Client: An aspartate sits in a loop in the middle of this site, just ahead of a helix. The target is Rpo5, a subunit of the archaeal DNA-directed RNA polymerase, and the binder is an 88-residue minibinder.

Target sequence: MVESNFNVLEHNLVPEHYLLSPEDAEKVLAELNITKDQLPKIRRGDACVKLLENIYGPIPEGSIIKIIRKSATAEAFVTYRLVIKEVKG

Starting binder: GKKYVYHIEFVDEKDEGTYLNAFVLSDEKYSEKELKKIVKKLLKKKGLDPEDIEIEAIFEYEGKLAKQMRDFFKNYKKEDLKYIFFIN

In silico complex, binder last:
């Protein structure tokens, strides 16, 4: 049976987006040997962040979002984004 | 009729280091090539320069998921609908 992961209002964007707990965020930064400011950014008002808020509640600045991309050749790529302030315009 | 939602990942040279997302909601199916043209026109209307925009990926949703996403986006306030586009 194939279960659908398409209920985006509850979880599972494509690519998959997950909010990291504070503990997991610290672990990831340590494993990558970087600080938060070295991560690529996503704005708090981004449509993907707003979709995730349907699952997690409000997502504050400083949160780290994990993004999982899958290719046709089956390799998964994991990236991370630091949530930053929305800018007008 | 069928409902489609396209999720577009893009970068803007004037906003380096920021991951940007757009959603295009349509009653029609579009090819990747058509969507790139449509998205750049839509982003231009939002004040972005198409020459600064690089579209990195496009994802298509249909069926129940597309309907749920459309309903979610319809309930947003107008001023909070950055890069969410309802076309045709």
């Amino acid at each position: 049976m194939v279960e659908s992961n398409f209920n985006v209002l509850e979880h599972n964007l494509v690519p998959e987006h997950y909010l990291l707990s504070p503990e997991d965020a610290e672990k990831v930064l340590a494993e990558l040997n970087i600080t938060k400011d070295q991560l690529p950014k996503i704005r708090r008002g981004d449509a993907c962040v707003k979709l995730l808020e349907n699952i997690y509640g409000p997502i504050p600045e400083g949160s780290i979002i994990k993004i999982i991309r899958k290719s046709a050749t089956a390799e998964a790529f994991v990236t991370y984004r630091l949530v930053i302030k929305e800018v007008k315009g | 009729g069928k409902k489609y939602v396209y999720h577009i990942e893009f970068v803007d040279e004037k906003d380096e280091g920021t991951y940007l997302n757009a959603f295009v909601l349509s009653d029609e199916k579009y090819s990747e090539k058509e969507l790139k043209k449509i998205v750049k026109k839509l982003l231009k209307k939002k004040g972005l320069d198409p020459e600064d925009i690089e579209i990195e990926a496009i994802f298509e949703y249909e069926g129940k998921l597309a309907k749920q996403m459309r309903d979610f986006f319809k309930n947003y306030k107008k001023e909070d609908l950055k890069y969410i586009f309802f076309i045709n």

Consultant: Every effect I describe rests on how a prediction model rates the interface, so structures and outcomes alike are computed, not measured. That aspartate is target Asp46, and binder Asn21 hydrogen-bonds to it. Each variant is made from the parent, meaning the best design so far, and compared with it.

Client: The first variant combines Asp15→Glu and Phe59→Tyr. Binder Asp15 forms a salt bridge with target Arg43, and Phe59 rests against target Val14 and Pro15. What happens?

Consultant: Predicted affinity increases, and this becomes the parent. Glu15 keeps the salt bridge, while Tyr59 only grazes target Arg69. Binder Asp12 and Thr18 also engage Arg43, which may explain the gain, though neither change can be credited alone.

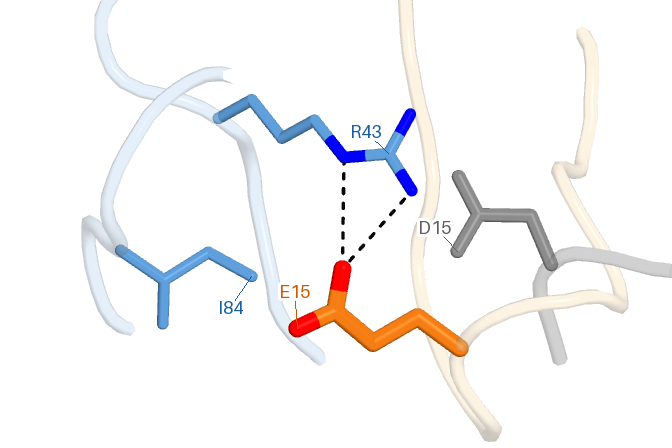
Asp15→Glu, with the old side chain in gray, the new one in orange, and target Arg43 and Ile84 in blue. Each close-up shows one of several predicted models, with close polar atoms joined by dashes; the text counts only contacts that most of the models share.

Client: What about Asn21→Leu? On the binder's second strand, Asn21 hydrogen-bonds to target Asp46, touches Cys48 and makes a backbone bond with Ala47.

Consultant: Predicted affinity decreases sharply, and the binder can no longer be placed with confidence. Leucine is about the size of asparagine, but its side chain cannot hydrogen-bond, so the amide is probably what counts.

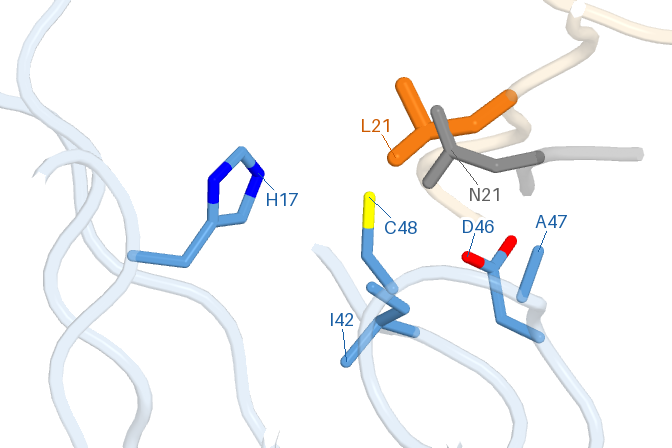
Asn21→Leu beside target Asp46, Ala47 and Cys48.

Client: And Asn21→Val, at that same contact with target Asp46?

Consultant: Again there is a large decrease in predicted affinity, with no reliable placement. Valine usually suits a strand, but that apparently cannot make up for leaving the aspartate without its polar partner.

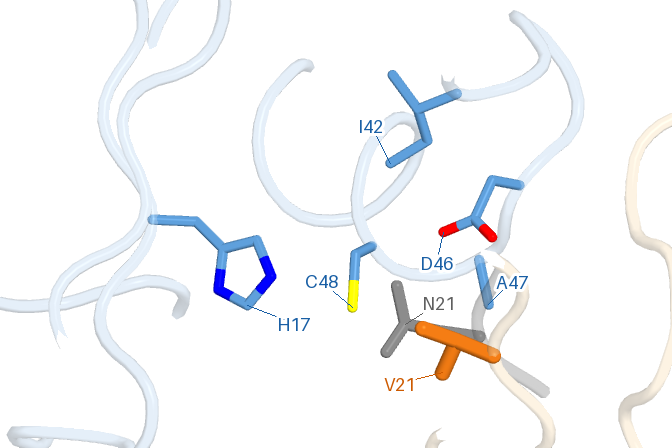
Asn21→Val with target Ile42, Asp46 and Cys48.

Client: Suppose Leu20→Lys comes with Asn21→Phe. Binder Leu20 lies against target Ile42, Arg43 and Asp46, next to the bonds Asn21 makes.

Consultant: The pair decreases predicted affinity steeply. In a shifted pose, Phe21 contacts target Ile42, Asp46 and Cys48 but can hydrogen-bond only through its backbone, and Lys20 puts a positive charge near target Arg43. Repulsion may add to the cost of losing the amide.

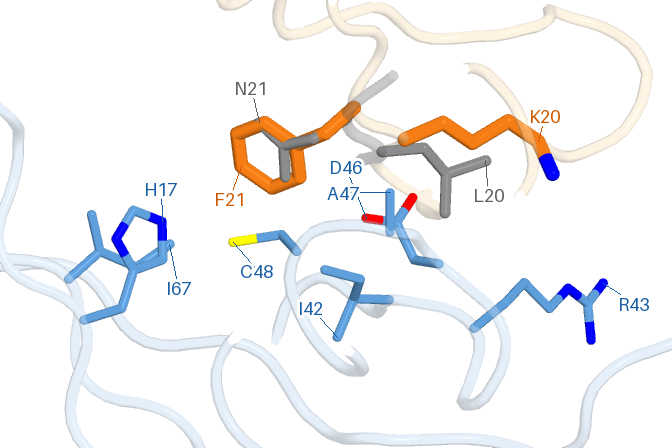
Asn21→Phe and Leu20→Lys among target Ile42, Arg43, Asp46 and Cys48.

Client: How do Glu16→Val and Phe23→Pro fare? Binder Glu16 just brushes target Lys41, while Phe23 covers Ala47, Cys48 and Leu51 on the target helix.

Consultant: Predicted affinity decreases. The binder shifts, Val16 makes no lasting contact, and Pro23 reaches only Ala47. Proline offers less hydrophobic surface and tends to disrupt strands, so it is the likelier cause, although this variant does not separate the two.

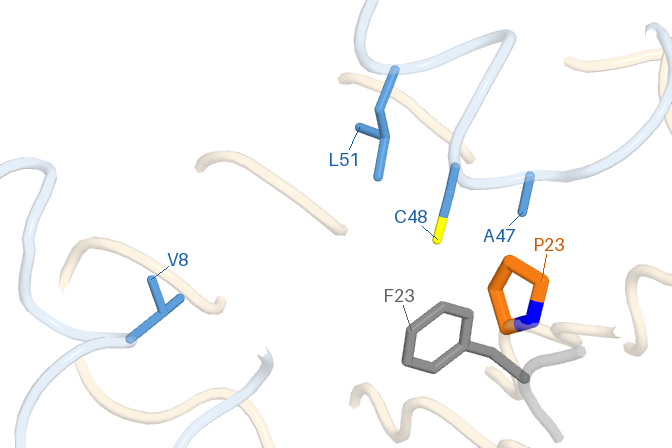
Phe23→Pro facing target Ala47, Cys48 and Leu51.

Client: Next is Glu16→Thr with Tyr83→Phe. Binder Glu16 has that faint contact with target Lys41, and Tyr83 touches target Gly45, Asp46 and Glu86, hydrogen-bonding to the glutamate.

Consultant: Predicted affinity stays about level, so the parent stands. Neither new residue holds on to the target. As the pose shifts, binder Tyr19 gains contacts with target His17, Ile42 and Ile67, perhaps offsetting the loss.

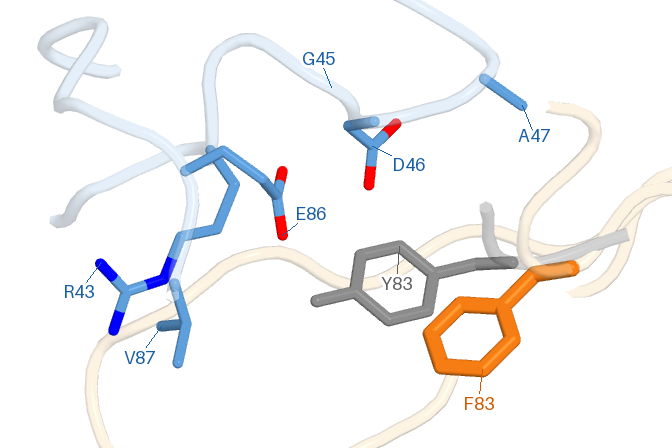
Tyr83→Phe near target Gly45, Asp46 and Glu86.

Client: What of Glu9→Gln plus Lys46→Asp? Binder Glu9 forms a salt bridge with target Arg69, and binder Lys46 skims target Lys88 and Gly89.

Consultant: Together they decrease predicted affinity. The pose moves, leaving Gln9 lightly touching target Pro15 and the binder's new Asp46 without a steady partner. Losing the charge pair with Arg69 is a plausible reason, but the second change could contribute.

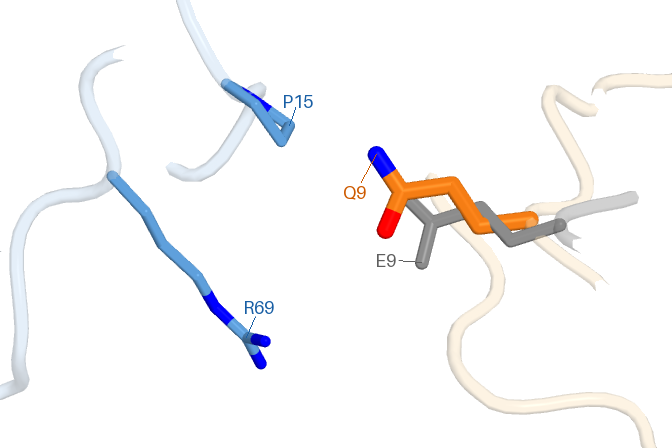
Glu9→Gln with target Pro15 and Arg69.

Client: Now Thr18→Val alone. This binder loop residue leans on target Arg43.

Consultant: It increases predicted affinity and is carried forward. Val18 still leans on Arg43, and a methyl in place of the hydroxyl may better suit the arginine's hydrocarbon stem. The pose also adjusts: binder Tyr59 meets target Pro15 and binder Tyr76 meets target Lys50, while binder Asp12 lets go of Arg43.

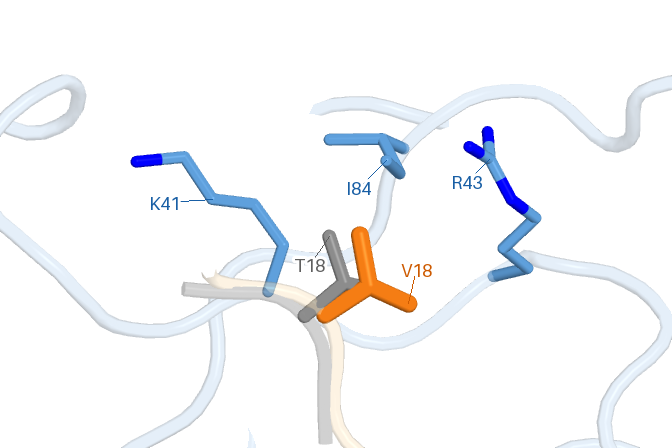
Thr18→Val alongside target Lys41, Arg43 and Ile84.

Client: What does Phe23→Ile do, where the ring spans target Ala47, Cys48 and Leu51?

Consultant: Predicted affinity decreases. Like proline, isoleucine retains only the Ala47 contact. Since it is hydrophobic and comfortable in a strand, the missing quality is probably the ring's reach across the helix.

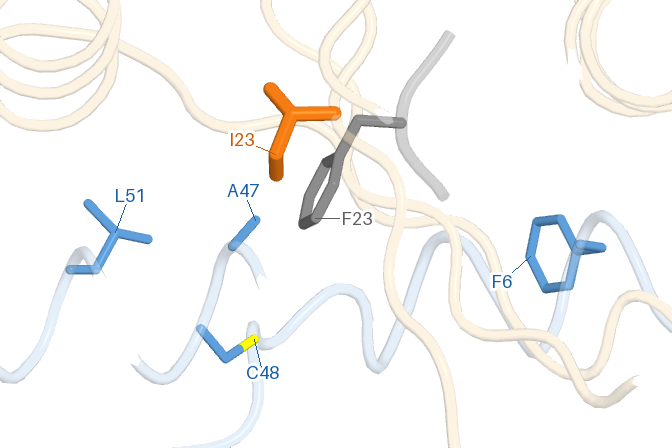
Phe23→Ile opposite target Ala47, Cys48 and Leu51.

Client: Consider Val18→Trp with Lys64→Ile. Binder Val18 sits against target Arg43, and Lys64 has no regular contact with the target.

Consultant: Here predicted affinity decreases greatly. Trp18 loses Arg43 and hardly reaches target Lys41, while Ile64 stays off the interface. The indole may be too bulky for the spot valine fills, though an effect from position 64 cannot be excluded.

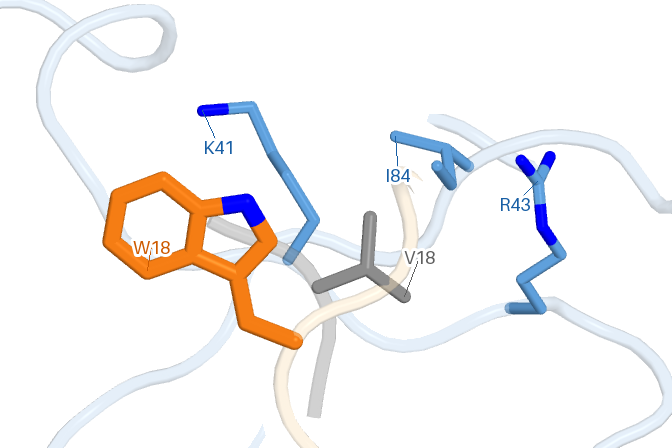
Val18→Trp with target Lys41, Arg43 and Ile84.

Client: And Leu20→Ser with Leu81→Ala? In this parent, binder Leu20 only grazes target Asp46, and Leu81 contacts target Ala47 and Lys50.

Consultant: Predicted affinity increases, and both changes join the parent. Ser20 still grazes Asp46, and Ala81 keeps Lys50. Binder Lys82 gains a backbone hydrogen bond with target Gly45 and settles against target Glu86. Smaller side chains may let this binder loop approach more closely, but the credit belongs to the pair.

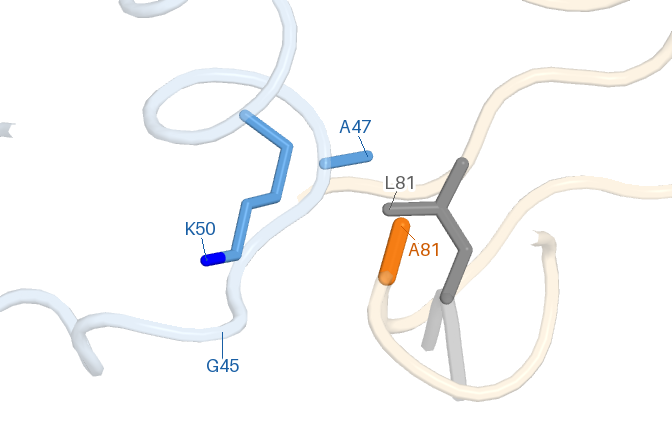
Leu81→Ala next to target Gly45, Ala47 and Lys50.

Client: Another variant has Glu15→Asp and Tyr19→Phe. Binder Glu15 pairs with target Arg43, while Tyr19 lies on target Pro40 and Arg81 and bonds backbone to backbone with Lys41.

Consultant: Predicted affinity is essentially unchanged, and neither change is kept. Asp15 and Phe19 preserve all those contacts, which suggests that the acid's length and the tyrosine's hydroxyl matter little here.

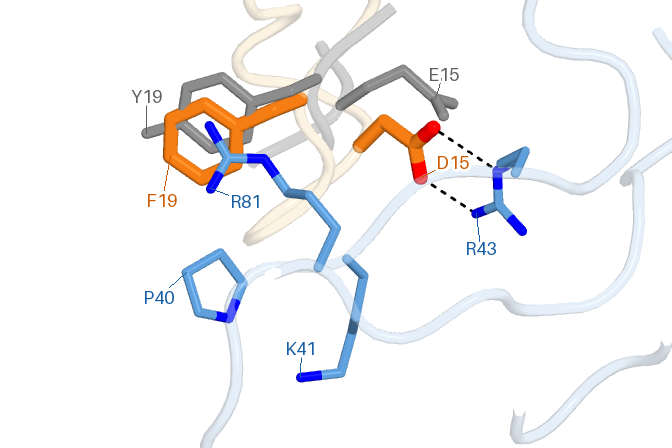
Tyr19→Phe and Glu15→Asp with target Pro40, Lys41, Arg43 and Arg81.

Client: Lys82→Glu reverses a charge. Binder Lys82 has a salt bridge with target Glu86 and backbone hydrogen bonds with target Gly45 and Ala47.

Consultant: That leaves predicted affinity about the same, and the parent keeps its lysine. Glu82 gives up the salt bridge but holds both backbone bonds, so the main chain seems to matter more than the charge.

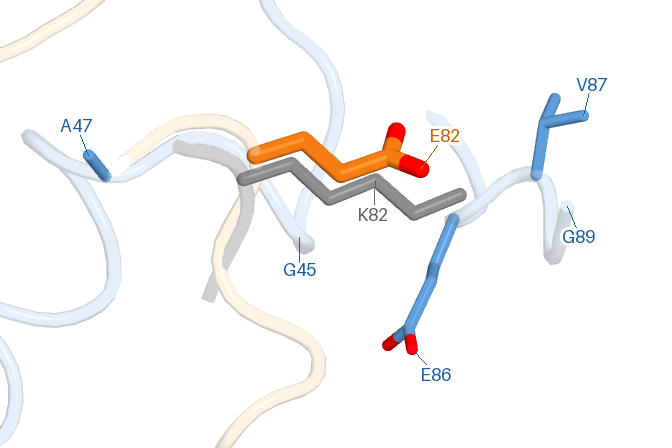
Lys82→Glu beside target Gly45, Ala47 and Glu86.

Client: What about Glu62→Gly, at a binder loop position with no stable target contact?

Consultant: There is no appreciable change in predicted affinity, and the parent stays. Gly62 makes no stable contact either, as one would expect of a position outside the interface.

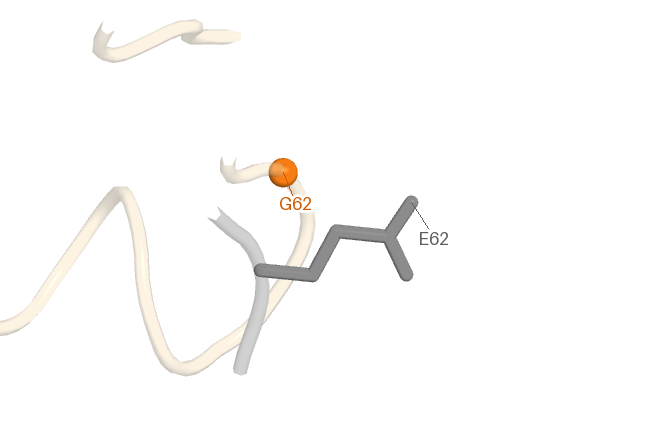
Glu62→Gly, with the old binder overlaid on the new pose and no target residue near enough to draw.

Client: Take Gly17→Trp with Lys82→Gly. Both old residues make backbone hydrogen bonds, Gly17 with target Lys41 and Lys82 with target Gly45 and Ala47.

Consultant: A large decrease in predicted affinity follows. The binder shifts and all those bonds go, with Trp17 making no steady contact and Gly82 merely brushing target Gly45 and Lys50. Position 17 may need glycine's small size or backbone freedom, while that same freedom could loosen the loop at 82.

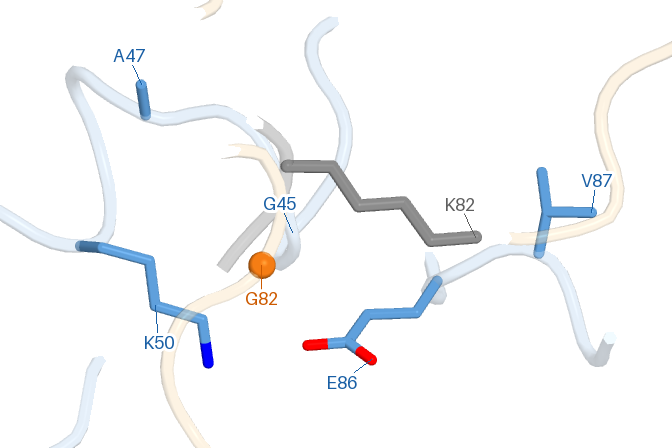
Lys82→Gly near target Gly45, Ala47, Lys50 and Glu86.

Client: What if Lys82→Gly comes with Tyr59→Phe instead? Binder Tyr59 now rests on target Val14 and Pro15.

Consultant: Predicted affinity decreases, though less severely. Phe59 keeps both contacts, whereas Gly82 bonds only to target Gly45, and binder Ala81 loses target Lys50. That points toward the glycine without proving it, and suggests that Trp17 added to the previous loss.

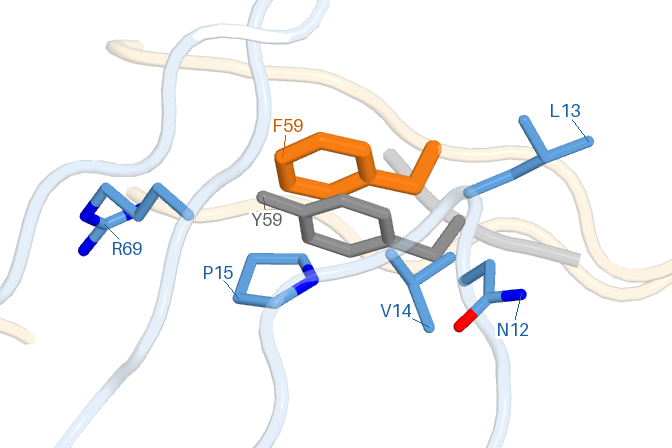
Tyr59→Phe with target Val14, Pro15 and Arg69.

Client: How about Tyr59→Arg and Leu65→Val? The tyrosine covers target Val14 and Pro15, and binder Leu65 just reaches Val14.

Consultant: This variant decreases predicted affinity. Neither new side chain keeps a steady hold on the target. A flexible, charged arginine is probably a poor substitute for a ring on this nonpolar patch.

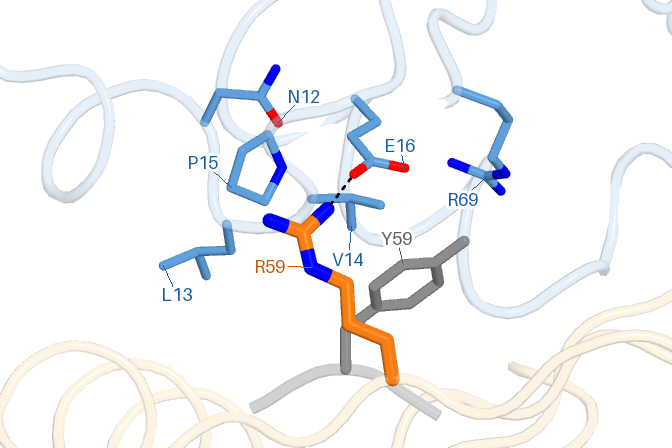
Tyr59→Arg near target Val14, Pro15 and Glu16.

Client: Then Tyr19→Trp with Ile58→Asn. Binder Tyr19 contacts target Pro40, Lys41 and Arg81, and Ile58 has no consistent target partner.

Consultant: Predicted affinity decreases sharply. Trp19 keeps Arg81 and the backbone bond to Lys41 but loses Pro40, and binder Tyr61 loses target Val14. Those modest differences hardly explain so large a drop. Asn58 remains off the interface, but a polar residue in that strand might unsettle the binder's fold.

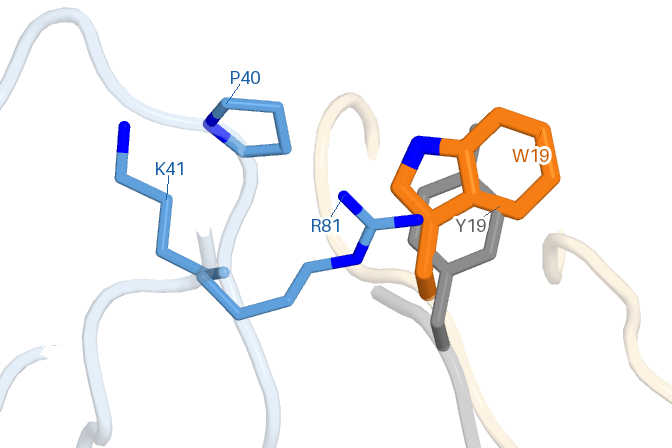
Tyr19→Trp among target Pro40, Lys41 and Arg81.

Client: And Tyr59→Arg with Leu65→Ser, replacing the ring on target Val14 and Pro15 and the leucine that skims Val14?

Consultant: The result is a decrease in predicted affinity. Arg59 touches Pro15 but sits near the like charge of target Arg69, and Ser65 scarcely meets target His11. Both arginine variants lose the ring's contact with Val14, a plausible shared cause, although both also replace Leu65.

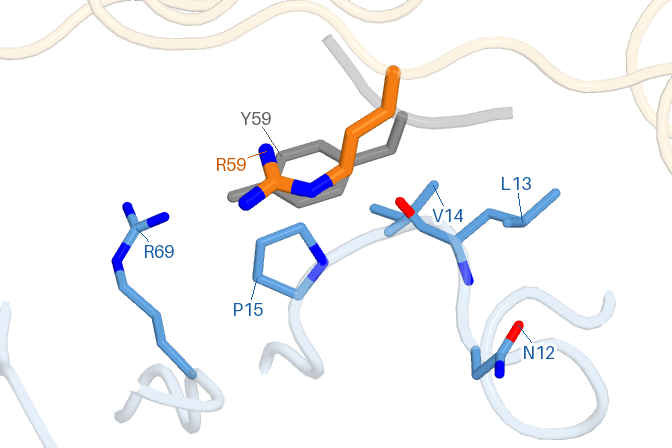
Tyr59→Arg with target Val14, Pro15 and Arg69.

Client: Which design comes out best overall?

Consultant: The one carrying Asp15→Glu, Thr18→Val, Leu20→Ser, Phe59→Tyr and Leu81→Ala. Its predicted affinity increases greatly over the start, and its interface is modelled with confidence.

Final binder: GKKYVYHIEFVDEKEEGVYSNAFVLSDEKYSEKELKKIVKKLLKKKGLDPEDIEIEAIYEYEGKLAKQMRDFFKNYKKEDAKYIFFIN

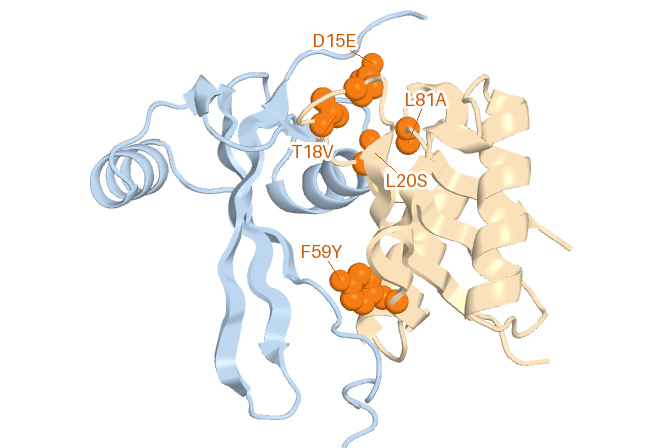
The whole final complex, with the target in pale blue, the binder in pale orange and side chains that differ from the start as orange spheres.

Client: So what does this target want from a binder?

Consultant: The predictions favor a polar center flanked by nonpolar contacts. Binder Asn21 supplies an amide to target Asp46, and binder Phe23 lays a ring across target Ala47, Cys48 and Leu51. Target Arg43 is best served by an acid at binder position 15 and a compact hydrophobe at 18, where valine is the only gain traced to a single change.

The paired changes give less certain guidance. They favor tyrosine or phenylalanine at binder position 19, against target Pro40 and Arg81, and at 59, against target Val14 and Pro15. They also favor an acid at 9 facing target Arg69, and small residues at 20 and 81. The backbone bonds from binder Gly17 to target Lys41, and from binder position 82 to target Gly45 and Ala47, appear worth preserving, while the charge at 82 seems optional.

On the binder, the predictions argue against hydrophobic replacements at 21 and shorter side chains at 23. With the caution due to paired changes, they also argue against tryptophan at 17, 18 or 19, arginine at 59 and glycine at 82.